The binder covers a surface of a GIY-YIG nuclease family protein from a Candidatus Bathyarchaeota archaeon, where the N-terminus, several loops and neighbouring strands and helices present both basic and hydrophobic side chains. All structures and binding effects here are computed rather than measured, so they may be mistaken.

Target sequence: MVLKGSYLLVLSVKKRIRFKPGSLPRAELPAGCYVYVGSAKGPGGFEKRVLRHLKKVKKARWHIDYLTGRKDVEVESVFYTSPRYSESLLINFLSSLGFRKVIKGFGTTDHPGDFSHLLYSGEDEGKTIDRIKSAMVKRGFYFILFEKDSLRGFSNHTRDVQKVGWGRVRG

Starting antibody Fv: VH: QVQLQQSGPELVRPGASVKMSCKASGYTYTLTPMHWVKQRPGQALEWIGMIFPINGQSTLNQKFRGKATLNVDKSSNTAYMQLSSLTSEDSAVYYCAREESDRDYWGQGTTLTVSS VL: DIQMTQSPASLSASVGETVTITCRASENIYKQLTWYQQKQGKSPQLLVYNADKLVEGVPSRFSGSGSGTQFSLKINSLQPEDFGGYFCQHQLRTPRTFGGGTKLEVK

Computed backbone of the complex, before any changes:
């Protein structure tokens, strides 16, 4: 059994990039911090989905792969949320905080009514993470935050979780 | 298959404390919380709170602050709830539950009777 | 706290009838609503999550609908095993408040 659910992927784009995300038109992203709303529904679940986002060398399957595979894009943190939170709820949550949707159609294959599942922060990654975290705490939202130093040992953490022992998650 | 096994019924006097357990067996992730729910006879369910097994952090319904304390022992895959200063209003069935994306797991319930 | 108002509190019906149970939330909960069935003496069983997603194995005569503040559970062509208790719960944020419940009894 694998953990499924929705998550927020916080990305830093170090330099302006131009790219073609799969079948979508060519797009451009200024340098800055972005948040991608993802859902782990496949047989590998959340653990494998996050490990895939951390890899630079991979065969692109989703729009997000065209970003996370770039050298000038870094995964800064991941928020795992309630297994019942939908992607649309998380998009609405981020929009309510002033994040702006970018790249029409990005990540919306399962939700064609959504404009995009990639949002621009307008702040650096530290302030972005703090704003999301503070808003989730204030609103009583369910989440577990994995920050950059925790992501390095992510697979070890999920193995320890399955053994029901002390994990390496930085709380 | 994940199963939640709760401790047996409790009969206690007013003013006492009780500690009940919920042991998860099978394959479980510590990233999702264990929820606790109260149900008095013939009444609606009441959410008590939740605890994250991975780090022991808990959130309580304000109604149960000072009444309930949630703990977890990751080495035994067991969640605990202690109820203090018991009164007849605490007589109920108490459930533990875990949710996943498309299903729930519920314990069988622990019946607590507070009787003078 | 988000209040959940469930109605009716009790409902009598015959096998083969169609019934509808409703829940109203005191504020927008989007689609973050679940429906549970509870037989007497048993723990709750999940029927519907995210307002309208039917749990695998639950008969298709059950359906959920709604968003925002108004939600319904519909049971078409009642079967003998459908009588019992029904509860909604919002799962937007803590505390995860339950509705008052509906007792569905055979007429």
């Amino acid at each position: 059994m694998v953990l499924k659910g929705s998550y927020l992927l916080v990305l830093s784009v170090k330099k302006r990039i131009r790219f073609k995300p799969g079948s979508l038109p060519r797009a451009e992203l200024p340098a800055g911090c972005y948040v991608y709303v993802g859902s782990a529904k496949g047989p590998g679940g959340f653990e494998k989905r996050v490990l895939r986002h951390l890899k630079k060398v991979k065969k692109a399957r989703w729009h997000i792969d065209y970003l996370t595979g770039r050298k000038d894009v870094e995964v800064e943190s991941v928020f795992y949320t309630s297994p019942r939170y939908s992607e649309s709820l998380l998009i609405n949550f981020l929009s309510s905080l002033g994040f702006r949707k970018v790249i029409k159609g990005f990540g919306t294959t399962d939700h064609p009514g959504d404009f995009s599942h990639l949002l621009y922060s307008g702040e650096d990654e530290g302030k972005t993470i703090d704003r999301i975290k503070s808003a989730m705490v204030k609103r009583g939202f369910y989440f577990i935050l994995f920050e950059k130093d925790s992501l390095r040992g992510f697979s070890n953490h999920t193995r320890d979780v399955q053994k029901v022992g002390w994990g390496r998650v930085r709380g | 298959q994940v199963q939640l096994q709760q401790s047996g019924p409790e009969l206690v006097r007013p003013g006492a404390s009780v500690k009940m357990s919920c042991k998860a067996s099978g394959y479980t992730y510590t990233l999702t919380p264990m929820h606790w729910v109260k149900q008095r006879p013939g009444q609606a369910l009441e959410w008590i709170g939740m605890i994250f097994p991975i780090n022991g952090q808990s959130t309580l319904n304000q109604k149960f602050r000072g009444k309930a304390t949630l703990n977890v022992d990751k080495s035994s895959n067991t969640a605990y709830m202690q109820l203090s200063s018991l009164t007849s209003e605490d007589s109920a069935v108490y459930y533990c539950a875990r949710e996943e994306s498309d299903r729930d797991y519920w314990g069988q319930g622990t019946t607590l009777t507070v009787s003078s | 706290d988000i209040q959940m108002t469930q109605s009716p509190a009790s409902l009598s019906a015959s096998v083969g009838e169609t019934v509808t149970i409703t829940c109203r939330a005191s504020e927008n909960i989007y689609k973050q609503l679940t429906w549970y069935q509870q037989k007497q003496g048993k723990s709750p069983q999940l029927l519907v999550y995210n307002a309208d997603k039917l749990v695998e194995g639950v008969p298709s005569r059950f359906s959920g609908s709604g968003s925002g503040t108004q939600f319904s559970l519909k049971i078409n062509s009642l079967q003998p095993e459908d009588f019992g208790g029904y509860f909604c719960q919002h799962q937007l944020r803590t505390p995860r408040t339950f509705g008052g419940g509906t007792k569905l009894e055979v007429k």

Numbering is sequential along each chain. Binder residues carry VH or VL; all others belong to the target. The template is the best design so far.

## Trial 1

VH Tyr29 hydrogen-bonds to the backbone of Met1 and Leu3, while VH Pro33 rests against Tyr142. What follows from VH Tyr29→Arg with VH Pro33→Arg in CDR-H1?

Predicted binding is weaker. The pose shifts, and VH Arg33 bonds to the backbone of Gly140 and Phe141, but VH Arg29 only grazes Leu3 and Ile144. Losing the N-terminal hold may outweigh the gain, though neither substitution is tested alone.

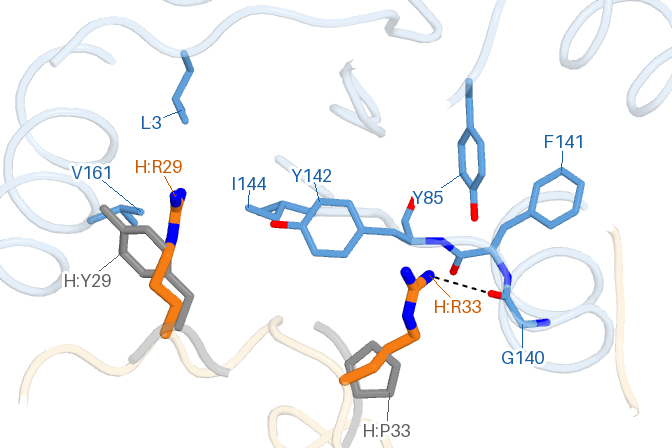
VH Tyr29→Arg and VH Pro33→Arg near Leu3 and Tyr142, with the old binder laid onto the new pose, old side chains gray, new ones orange and target residues blue. In every panel, a dashed line is a polar contact in that particular model; the text goes by what most predictions agree on, which may be fewer bonds.

## Trial 2

In CDR-H3, VH Ser101 touches Pro83 and bonds through its backbone to Arg84, which VH Asp102 brushes. How do VH Ser101→Asn and VH Asp102→Glu fare together?

The pair is predicted to be advantageous, and both enter the template. VH Asn101 hydrogen-bonds to the backbone of Val2 and Lys4, and VH Glu102 forms a salt bridge with Lys4. Longer polar side chains seem to bring this segment within reach, but their contributions cannot be separated.

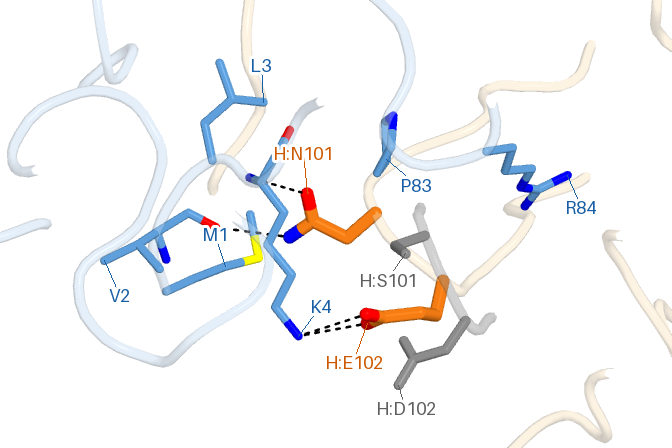
VH Ser101→Asn and VH Asp102→Glu with Val2, Lys4, Pro83 and Arg84.

## Trial 3

VL Leu92 in CDR-L3 lies against Leu89, on a target helix. What does VL Leu92→Lys do?

It weakens predicted binding. The lysine only skims Leu89 and Phe141, suggesting that a flexible, charged side chain is a poor replacement for leucine at this hydrophobic spot.

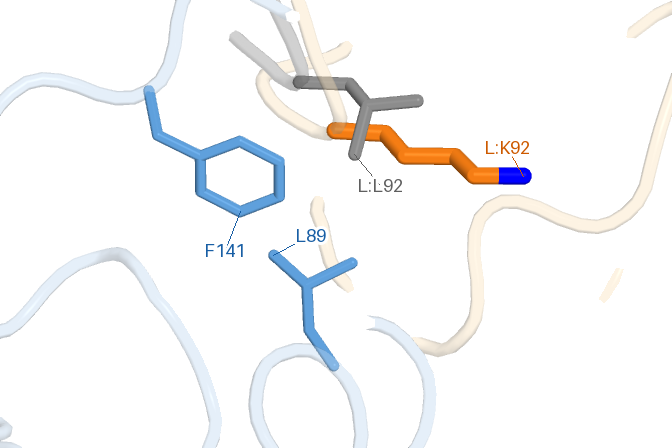
VL Leu92→Lys beside Leu89 and Phe141.

## Trial 4

VH Phe52 in CDR-H2 sits against Tyr142. What is the effect of VH Phe52→Glu?

Predicted binding is much weaker. Glutamate still meets Tyr142, but the pose moves and VH Leu31 loses Phe146. Placing a charge against this largely hydrophobic patch probably costs water contacts that the target cannot replace.

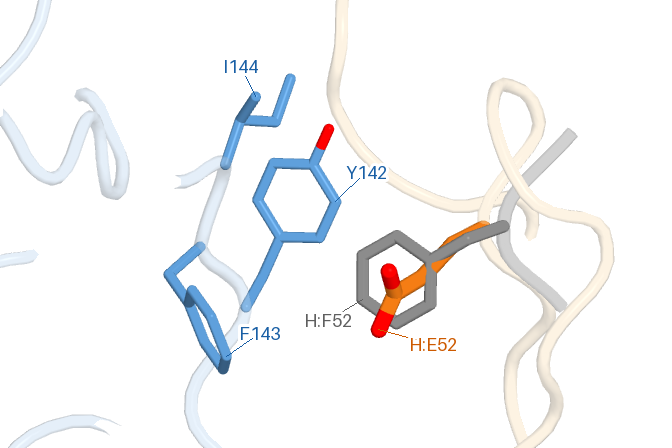
VH Phe52→Glu with Tyr142, Phe143 and Ile144.

## Trial 5

VH Tyr29 lies on Val2 and Leu3 and hydrogen-bonds to the N-terminal backbone. What happens when VH Tyr29→Phe removes its hydroxyl?

This is predicted to be damaging. Phenylalanine keeps no stable contact with the target, and the binder shifts. The hydroxyl's hydrogen bonds therefore appear to hold the ring in place.

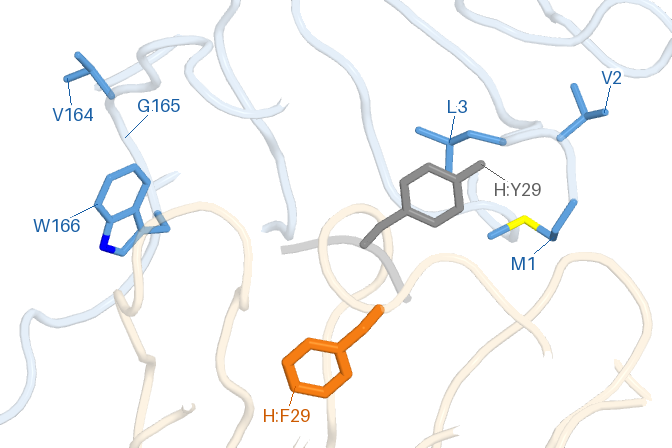
VH Tyr29→Phe with Met1, Val2, Leu3 and Trp166.

## Trial 6

VL Gln32 in CDR-L1 bonds to the Arg84 backbone and touches Leu89. How does VL Gln32→Glu compare?

Its predicted binding is weaker than the template's. Glutamate keeps Leu89 and bonds to the side chain and backbone of Ser86, but gives up Arg84. Unlike an amide, a carboxylate cannot donate a hydrogen bond, which may explain the unfavorable exchange.

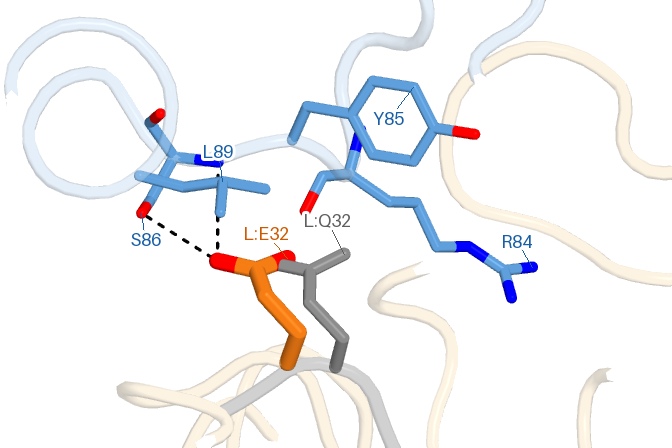
VL Gln32→Glu among Arg84, Ser86 and Leu89.

## Trial 7

VH Tyr27 in CDR-H1 has only glancing contact with Met1, Val161 and Lys163. Does VH Tyr27→Trp change anything?

Yes, the substitution is predicted to be damaging. Tryptophan instead grazes the stretch from Trp166 to Val169, and VH Tyr29 loses its bond to Met1. The larger ring may unsettle its neighbour without finding firm contacts itself.

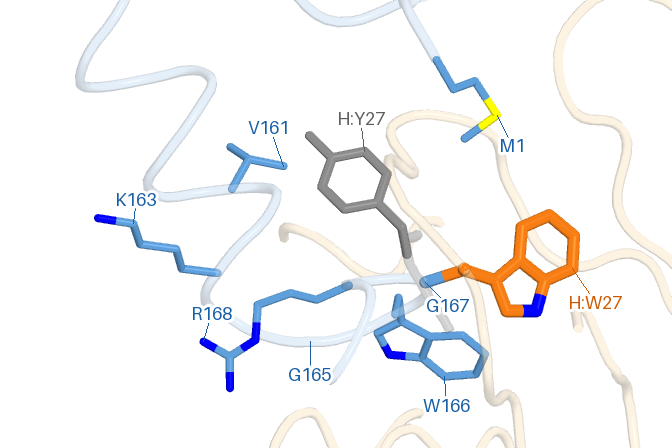
VH Tyr27→Trp with Met1, Val161, Lys163 and Trp166.

## Trial 8

VH Pro33 contacts Tyr142, and VH Asp104 in CDR-H3 makes a salt bridge with Arg84. What comes of combining VH Pro33→Ala and VH Asp104→Arg?

The combination is predicted to be severely damaging. No reliable binding arrangement emerges, so new contacts cannot be described. Repulsion from Arg84 is a plausible cause, although losing the proline could also matter.

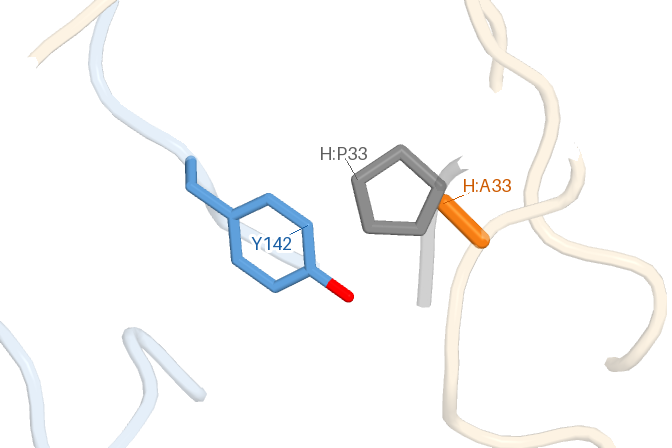
VH Pro33→Ala with Tyr142.

## Trial 9

VH Leu31 in CDR-H1 nestles among Leu3, Ile144, Phe146 and Trp166. How does the interface respond to VH Leu31→Arg?

Predicted binding weakens. Arginine retains only Ile144 from that group, and VH Tyr29 loses Val2. A compact nonpolar side chain probably fills this hydrophobic cluster better than a long, charged one.

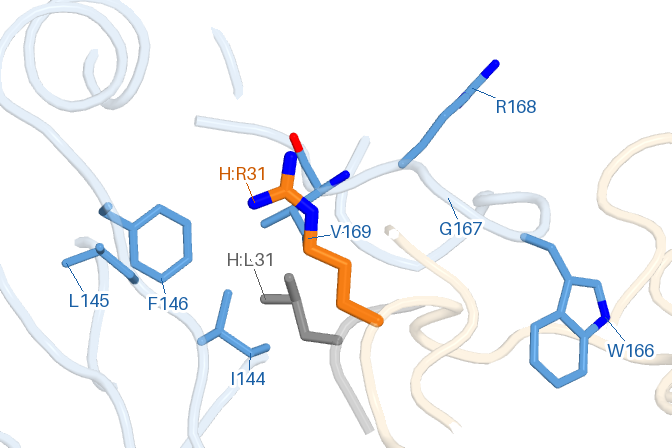
VH Leu31→Arg near Ile144, Phe146 and Trp166.

## Trial 10

VH Thr32 in CDR-H1 lightly touches Leu3 and Tyr80, while VH Asp104 pairs with Arg84. Where do VH Thr32→Gly and VH Asp104→Tyr lead?

They lead to far weaker predicted binding. In an altered pose, glycine just reaches Tyr142, tyrosine merely brushes Arg84, and VH Tyr29 no longer rests on Val2 or Leu3. The missing salt bridge is a likely contributor, as in trial 8, but glycine may also loosen its loop.

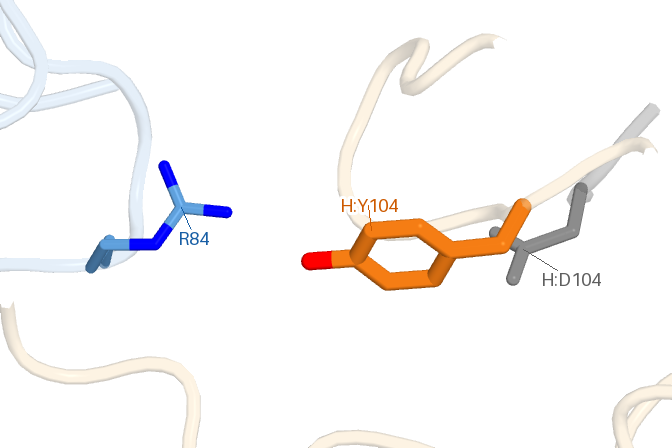
VH Asp104→Tyr beside Arg84, with the old binder laid onto the new pose.

## Trial 11

VH Tyr27 skims Met1, Val161 and Lys163, and VH Tyr29 bonds to the N-terminal backbone. What about VH Tyr27→Phe together with VH Tyr29→Gln?

Predicted binding is weaker with this pair. Phenylalanine has no lasting contact, and glutamine touches Leu3 without the backbone bonds. Their loss fits the earlier substitutions of VH Tyr29, although either change could contribute here.

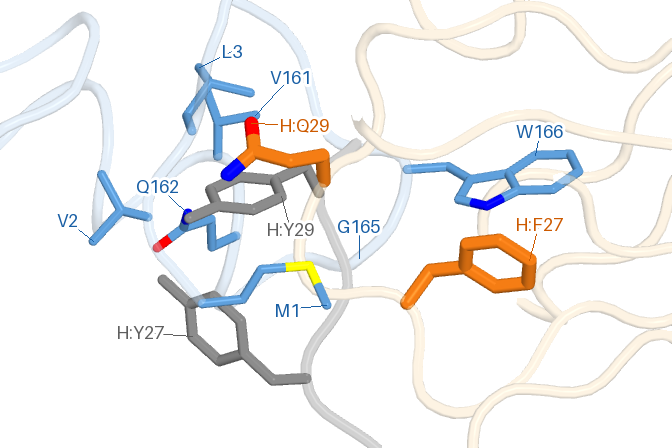
VH Tyr27→Phe and VH Tyr29→Gln with Met1, Leu3 and Val161.

## Trial 12

The framework residue VL Tyr49 lies against Arg84. What does VL Tyr49→Lys bring?

The change is predicted to be damaging. Lysine still contacts Arg84, but the pose shifts. An aromatic ring is probably a better neighbour for arginine than another positive charge.

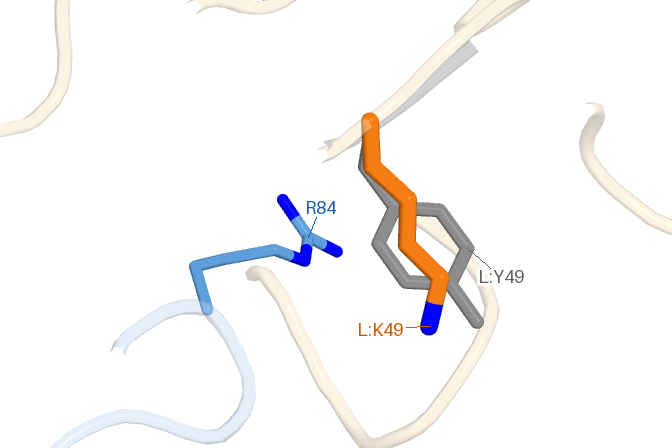
VL Tyr49→Lys next to Arg84.

## Trial 13

VL Asn50 in CDR-L2 touches Arg84 and hydrogen-bonds to its backbone. How does VL Asn50→Phe turn out?

Predicted binding becomes much weaker. The ring lies against Arg84 and Tyr85 but cannot make the hydrogen bond. Added bulk seemingly fails to compensate for losing that polar partner.

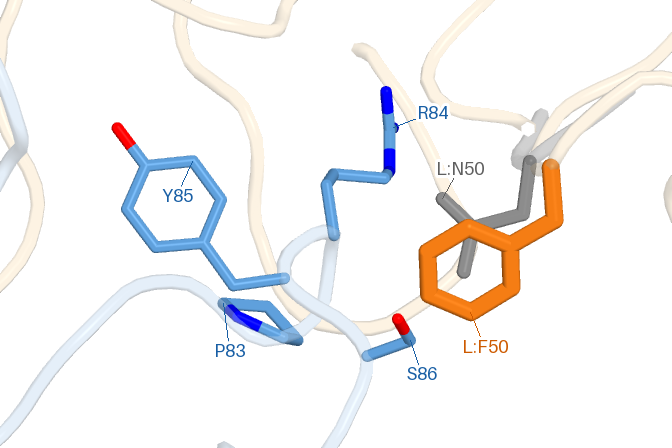
VL Asn50→Phe with Pro83, Arg84, Tyr85 and Ser86.

## Trial 14

VH Phe52 still rests on Tyr142 in the template. What results from VH Phe52→Ile?

Predicted binding is stronger, and the substitution joins the template. Isoleucine keeps Tyr142 and also reaches Ile144, while VL Arg93 regains contact with Phe141. Taken with trial 4, this suggests a preference for hydrophobic character, with a branched shape fitting better than a flat ring.

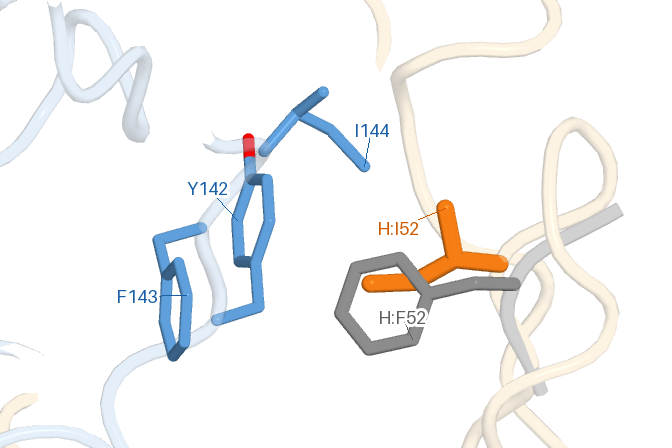
VH Phe52→Ile with Tyr142, Phe143 and Ile144.

## The resulting design

The best design carries VH Phe52→Ile, VH Ser101→Asn and VH Asp102→Glu, and its predicted binding is far stronger than that of the starting Fv. Its interface is modelled with confidence.

Final sequence: VH: QVQLQQSGPELVRPGASVKMSCKASGYTYTLTPMHWVKQRPGQALEWIGMIIPINGQSTLNQKFRGKATLNVDKSSNTAYMQLSSLTSEDSAVYYCAREENERDYWGQGTTLTVSS VL: DIQMTQSPASLSASVGETVTITCRASENIYKQLTWYQQKQGKSPQLLVYNADKLVEGVPSRFSGSGSGTQFSLKINSLQPEDFGGYFCQHQLRTPRTFGGGTKLEVK

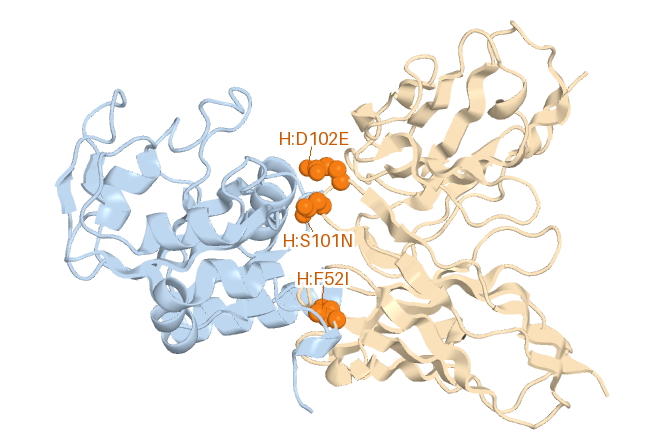
The whole final complex, with the target pale blue, the binder pale orange and side chains that differ from the start as orange spheres.

## What this target wants

At the target's N-terminus, the predictions favor polar groups that reach the backbone or Lys4: the hydroxyl of VH Tyr29, and VH Asn101 paired with VH Glu102. Nearby, VH Tyr27 is preferred over tryptophan.

On the patch formed by Tyr142, Ile144 and Phe146, they favor branched hydrophobic residues, VH Leu31 and VH Ile52. VL Leu92 serves similarly against Leu89.

Around Arg84, the favored design supplies salt bridges from VH Glu99 and VH Asp104, an aromatic ring from VL Tyr49, and amides at VL Gln32 and VL Asn50 that bond to the target's backbone.

The predictions argue against putting charges on the hydrophobic contacts, adding positive charge beside Arg84, or exchanging a side chain that bonds to the backbone for a purely nonpolar ring.